Researcher: How does a nanobody grip a site where small nonpolar side chains and an aromatic ring lie beside charged arginines? The target is a bacterial glycosyltransferase family 2 protein.

Target sequence: MAAVAAAQLLDPAGHAQPCAWQLPGVRASLAGALFLHRRFVVQSGGALTRRVGWAQSSAMFVRRSAAREIGYLDPDFFVYSDETDFCKRLGDAGFHTLYVPMARAIHHEQLSTDRSAGAHRVVEFHRNRDLYMRKHHGPVAAALVRGLTALSYLPRALAALMLSGHDPRWYLLHARKALLPRGEGLREPAGG

Starting nanobody: QVQLQESGGGLVQPGGSLRLSCAASGSTFSESLVGWYRQAPGKQREPVAISSPDGTTNYAEPVKGRFTISRDNAQNKVYLQMNSLKPEDTAVYYCWLFDFDGAAFSWGQGTQVTVSS

Structure prediction before any mutation:
Amino acid sequence: MAAVAAAQLLDPAGHAQPCAWQLPGVRASLAGALFLHRRFVVQSGGALTRRVGWAQSSAMFVRRSAAREIGYLDPDFFVYSDETDFCKRLGDAGFHTLYVPMARAIHHEQLSTDRSAGAHRVVEFHRNRDLYMRKHHGPVAAALVRGLTALSYLPRALAALMLSGHDPRWYLLHARKALLPRGEGLREPAGG
Amino acid sequence: QVQLQESGGGLVQPGGSLRLSCAASGSTFSESLVGWYRQAPGKQREPVAISSPDGTTNYAEPVKGRFTISRDNAQNKVYLQMNSLKPEDTAVYYCWLFDFDGAAFSWGQGTQVTVSS
């Protein structure tokens, strides 16, 4: 039974953006570490309605009765992975998340590049990814995903040494926080 | 099969308002995703607004702040309140519905909105 319709997100210029993915797991993390993410993890695209793992919140339109049944979002997640956890719990209850490409929504990207918020976002992202893995798959799978995710950032850091406009320290921060997701995140940020 | 019928279109001067209405047949309307698309002459259909069963809405940038989508689950109707209309809003407006149970997308026949002096 379908509980979520994932609309195709468009940028303000009308170009399609990735908006639905396979649920996180060891297999998805391996695909990312091999740079096959667009082929095996991104599930938005094409013209046909089909089953997907999870959808970005801006694309997510939810059947009300299903949301009531599972108790909505888990507040232990902050900013990241809450919609991923939601779609996972819906799936565990026997519902489906469907990508519906004929339903189109405009996504107005509004990202802060504040340096303090940026580093805190990296911590928050990896902390919630790890929480999701521990909650749904246990500590061994979570450890594997930490390692695979960190591995995926190391080639990017090396490549950034050779490319102007890319900072290898940013990718190394990601690798470090993917492996050991500790530190101050976004809760009660110091300022904007 | 859900059938959709739009009404409320017409000719209006710039700065004016119109309210479009769409009546849906079917017992699952209150759980359905509904929205509006429009198509201007010689252009592709573009999204206008979406209303989900949980109350979430989405608007295309050119209409944000001017158009309001709403729904009446008791009467199986979706509305588009269109304020501060501009000549660029001239188009055929289609309502659509996605039925979660059948995983089926339905379109209405459209209603013409013309904004001209």

Modeller: Every structure and effect here comes from a computed assessment of the interface, and none is measured. Numbering runs sequentially along each chain, and residues are the binder's unless marked as the target's. Initially, CDR3 lays three phenylalanines on mostly nonpolar surface, L33 and I50 meet target F61, and E31 and D101 form salt bridges with target R63.

Researcher: The first round is F100I, in CDR3. What happens?

Modeller: Computed binding goes down. F100 lies across target A2, A3, V4, A5 and R63, whereas the isoleucine variant cannot be placed reliably. A smaller, branched side chain probably covers that stretch less well. The starting design remains the current lead.

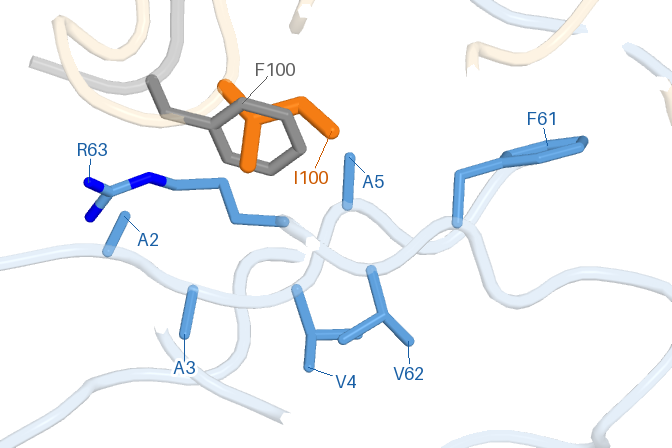
F100I beside target A2 to A5 and R63, with the old side chain gray, the new one orange and target residues blue. Only one of the repeated predictions is pictured each time, with dashes for its possible hydrogen bonds; only those that persist from model to model count as bonds in the text.

Researcher: What about E31F, in CDR1?

Modeller: Predicted affinity is far lower. Besides pairing with target R63, E31 hydrogen-bonds to the backbone of target S65. Phenylalanine can do neither, though with no dependable structure, lost polarity and added bulk are both possible causes.

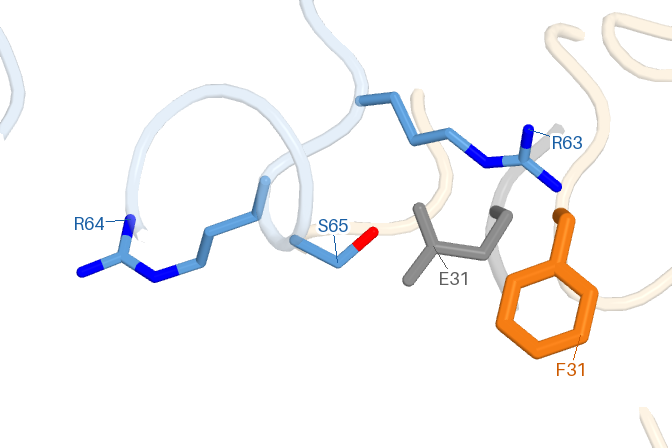
E31F with target R63, R64 and S65.

Researcher: And L33I in CDR1 together with F98L in CDR3?

Modeller: The pair scores far below the current lead. L33 rests on target F61, and F98 on target A5 and V100. Both replacements stay hydrophobic, yet the complex becomes uncertain, which suggests that shape matters. This round cannot separate the swaps.

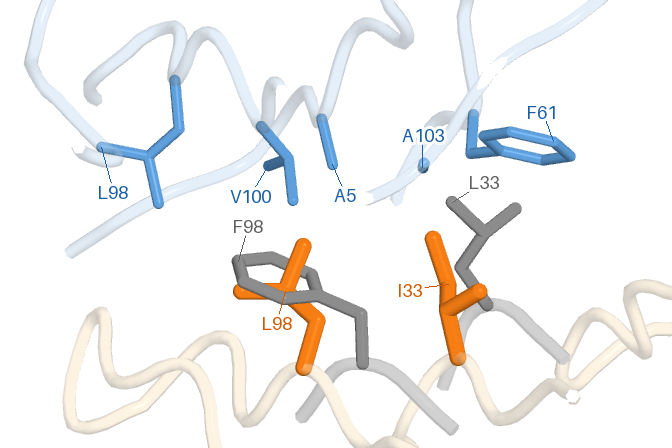
L33I and F98L among target A5, F61, L98, V100 and A103.

Researcher: What does F98I do alone?

Modeller: It is predicted to impair binding severely. No clear arrangement replaces the ring's contacts with target A5 and V100. Isoleucine may lack the reach and flat face to span them.

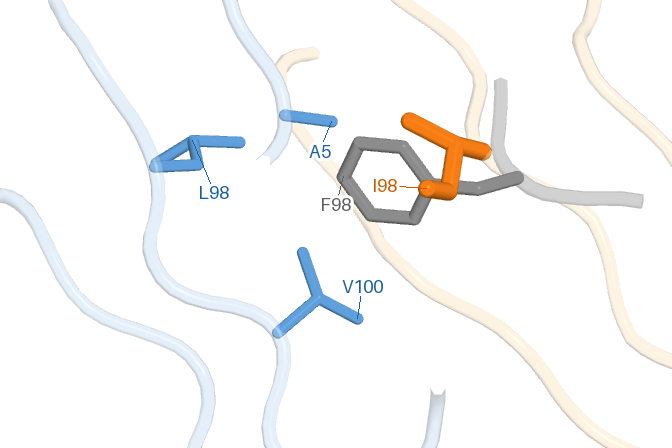
F98I near target A5, L98 and V100.

Researcher: Next come E31P and, in CDR2, N58Y.

Modeller: Computed binding goes up, and both swaps are carried forward. N58 touches target F61 and A105; Y58 keeps the latter contact and adds a hydrogen bond to the backbone of target I106. P31 gives up the glutamate's interactions and has no consistent partner, while D54 now meets target R64. The tyrosine's bond or a stiffer CDR1 could explain the gain, but neither swap is isolated.

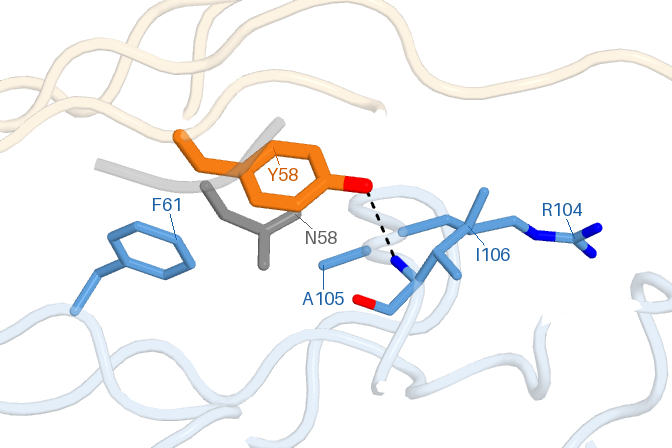
N58Y with target F61, R104, A105 and I106.

Researcher: On that background, how do L33V and F98R fare?

Modeller: Predicted affinity is much lower, and the binder's placement is unresolved. Valine shortens the side chain facing target F61, while arginine brings charge to nonpolar target A5 and V100. Either could be responsible.

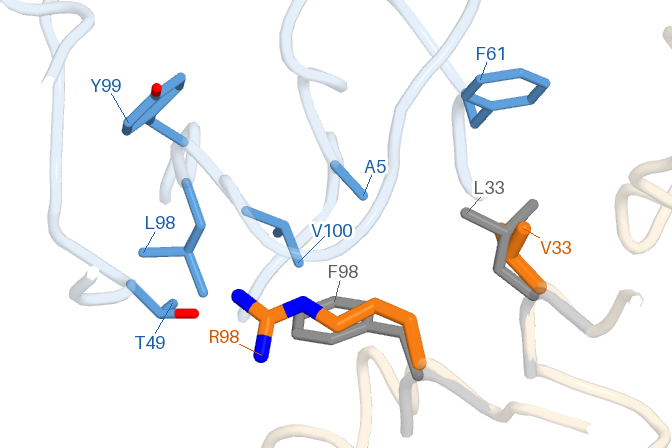
L33V and F98R, overlaid on the earlier design's pose, with target A5, T49, F61, L98 and V100.

Researcher: And F98L by itself?

Modeller: Computed binding drops steeply. Even with L33 intact, replacing the ring against target A5 and V100 leaves no trustworthy pose. Since neither leucine nor isoleucine substitutes, hydrophobicity alone seems insufficient here.

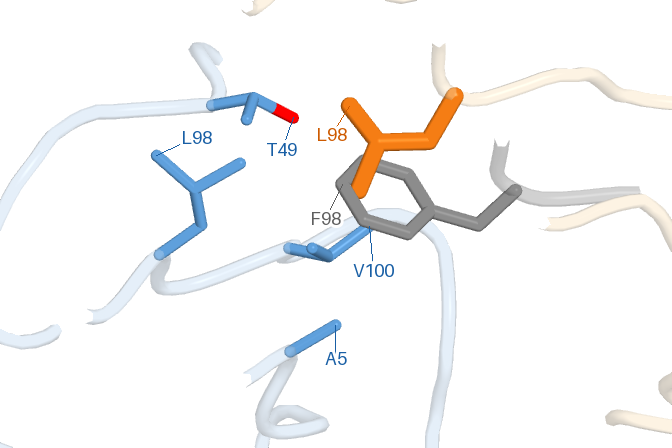
F98L beside target A5, T49, L98 and V100.

Researcher: What comes of P31W?

Modeller: It scores far below the current lead. P31 has no regular target contact to lose, and the tryptophan's contacts are uncertain, so contacts don't explain this. Together with E31F, it suggests that this loop position tolerates large aromatics poorly.

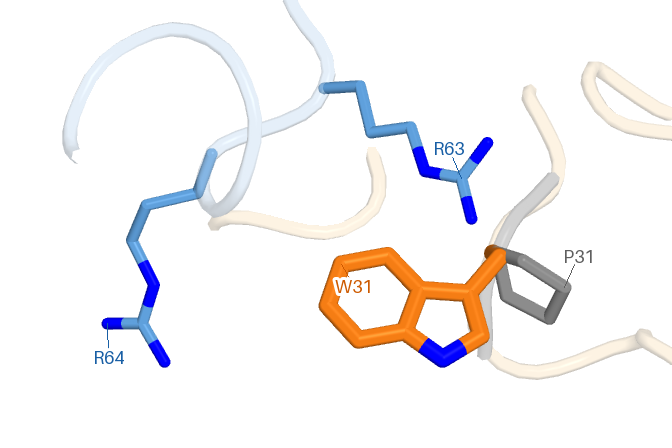
P31W near target R63 and R64.

Researcher: How about Y58D with D101R, in CDR3?

Modeller: Together they are predicted to impair binding greatly. The variant has no settled orientation. Aspartate is probably too short for the tyrosine's bond to target I106, and D101R turns a salt bridge with target R63 into possible repulsion. Their shares of the loss are unknown.

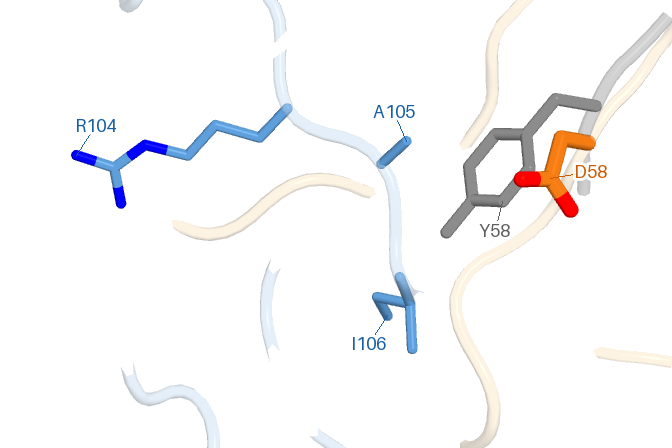
Y58D with target R104, A105 and I106.

Researcher: What if the only swap is D101N?

Modeller: Predicted affinity is far lower, with no reliable geometry. Asparagine is about the size of aspartate but neutral, so it cannot form the salt bridge to target R63. That points to the charge itself as important.

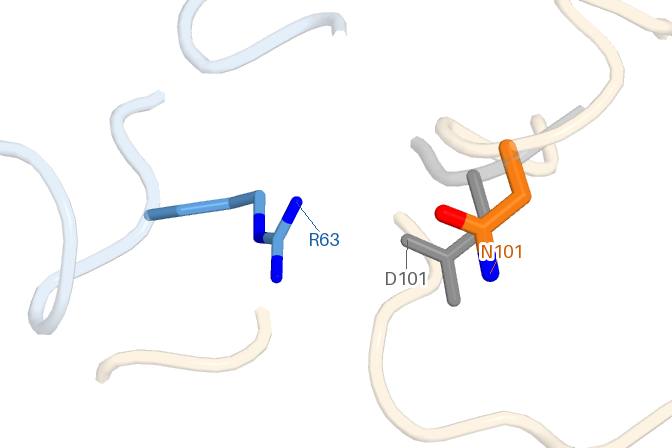
D101N beside target R63.

Researcher: And Y58V combined with F100D?

Modeller: Computed binding goes down sharply. The new contacts cannot be assigned, but valine has no hydroxyl to offer the backbone of target I106, and aspartate puts a charge where a ring covered target A2 to A5. Both swaps may contribute.

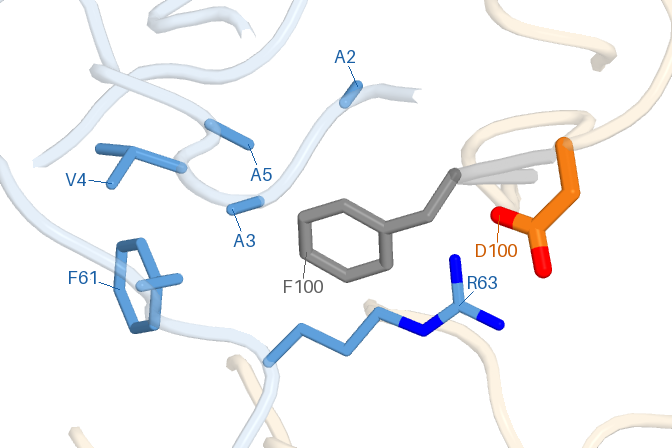
F100D, overlaid on the earlier design's pose, with target A2 to A5, F61 and R63.

Researcher: What does I50T do in CDR2?

Modeller: It scores far below the current lead. I50 sits against target F61, and the threonine variant finds no convincing fit. A smaller, more polar side chain presumably shields that ring less well.

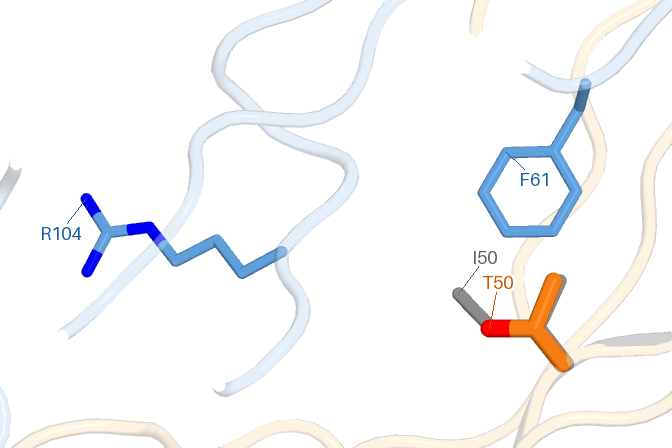
I50T, overlaid on the earlier design's pose, with target F61 and R104.

Researcher: How does Y58W compare?

Modeller: Predicted affinity is much lower. Tyrosine both leans on target A105 and bonds to target I106, while tryptophan's placement is doubtful. Its ring system is larger and its hydrogen-bond donor points differently, so being aromatic is apparently not enough.

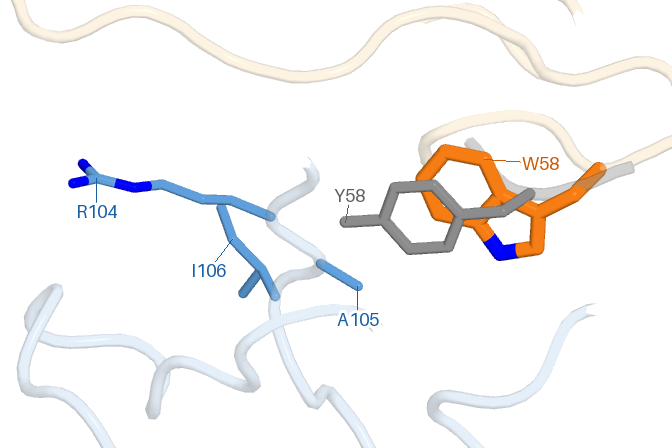
Y58W near target R104, A105 and I106.

Researcher: And Y58Q with F105E, in CDR3?

Modeller: This pair is predicted to impair binding heavily, leaving the complex ill defined. Glutamine removes the ring beside target A105. Glutamate replaces one covering target V100, M102 and A103, where burying a charge is probably costly. Neither swap can be blamed alone.

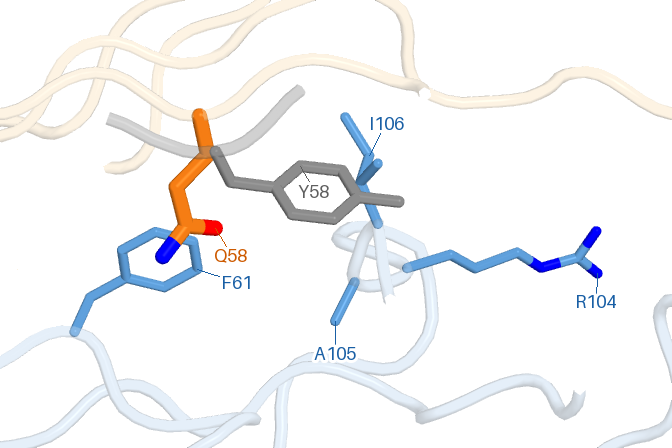
Y58Q with target F61, R104, A105 and I106.

Researcher: What about Y58R?

Modeller: Computed binding goes down, though less drastically. Arginine leaves target A105 and I106, instead lying against target F61 and hydrogen-bonding to the backbone of target S58 and M60. Those contacts apparently don't compensate, perhaps because ordering a flexible side chain has a cost. Y58 stays.

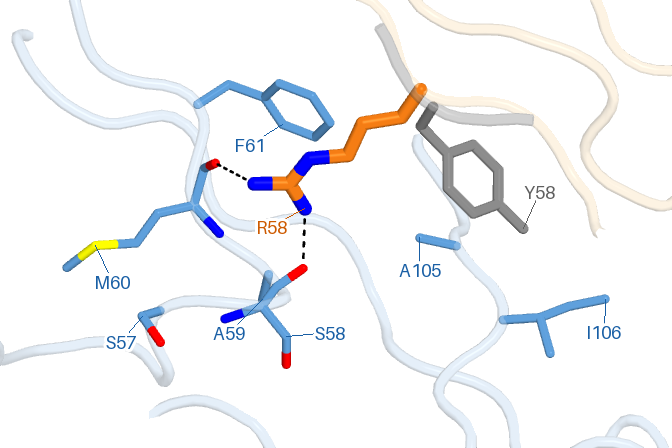
Y58R among target S58, M60, F61, A105 and I106.

Researcher: What happens with S52G, in CDR2?

Modeller: It is predicted to improve binding and becomes the current lead. Serine and glycine alike only graze target F61, so the gain probably arises elsewhere: P31 now contacts target R63, and T56 reaches target F61. Removing the side chain, or freeing the backbone, may let the loops settle closer.

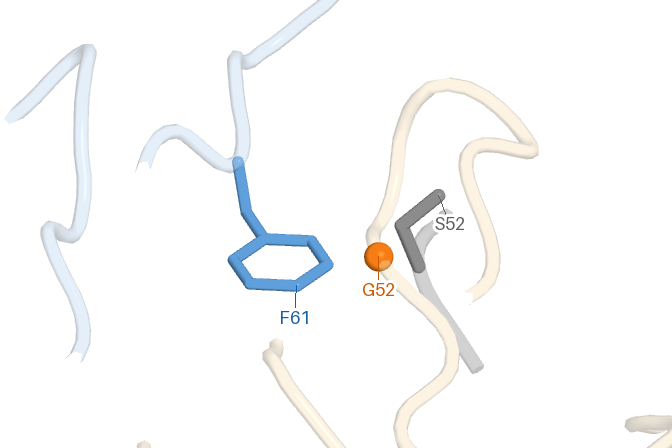
S52G beside target F61.

Researcher: Which design comes out best overall?

Modeller: The one carrying E31P, S52G and N58Y. It scores far above the start, although confidence in its predicted interface is only moderate.

Final nanobody: QVQLQESGGGLVQPGGSLRLSCAASGSTFSPSLVGWYRQAPGKQREPVAISGPDGTTYYAEPVKGRFTISRDNAQNKVYLQMNSLKPEDTAVYYCWLFDFDGAAFSWGQGTQVTVSS

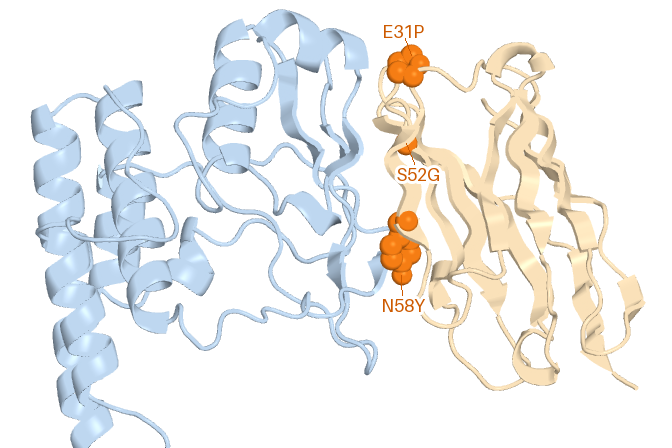
The whole final complex, with the target pale blue, the binder pale orange and side chains that differ from the start as orange spheres.

Researcher: So what does this target want from a binder?

Modeller: The predictions favor aromatic rings over its nonpolar surface: F98 against target A5, T49, L98 and V100, and F100 along target A2 to A5. F105 covers target V100, M102 and A103, though its contribution is never isolated. They also favor a negative charge at binder position 101 for target R63, hydrophobic I50 alongside L33 at target F61, and tyrosine at binder position 58 to reach the backbone of target I106. Glycine suits position 52, and proline is compatible with position 31.

They disfavor aliphatic replacements for F98 or F100, large aromatics at 31, threonine at 50, tryptophan or arginine at 58, and loss of the charge on D101.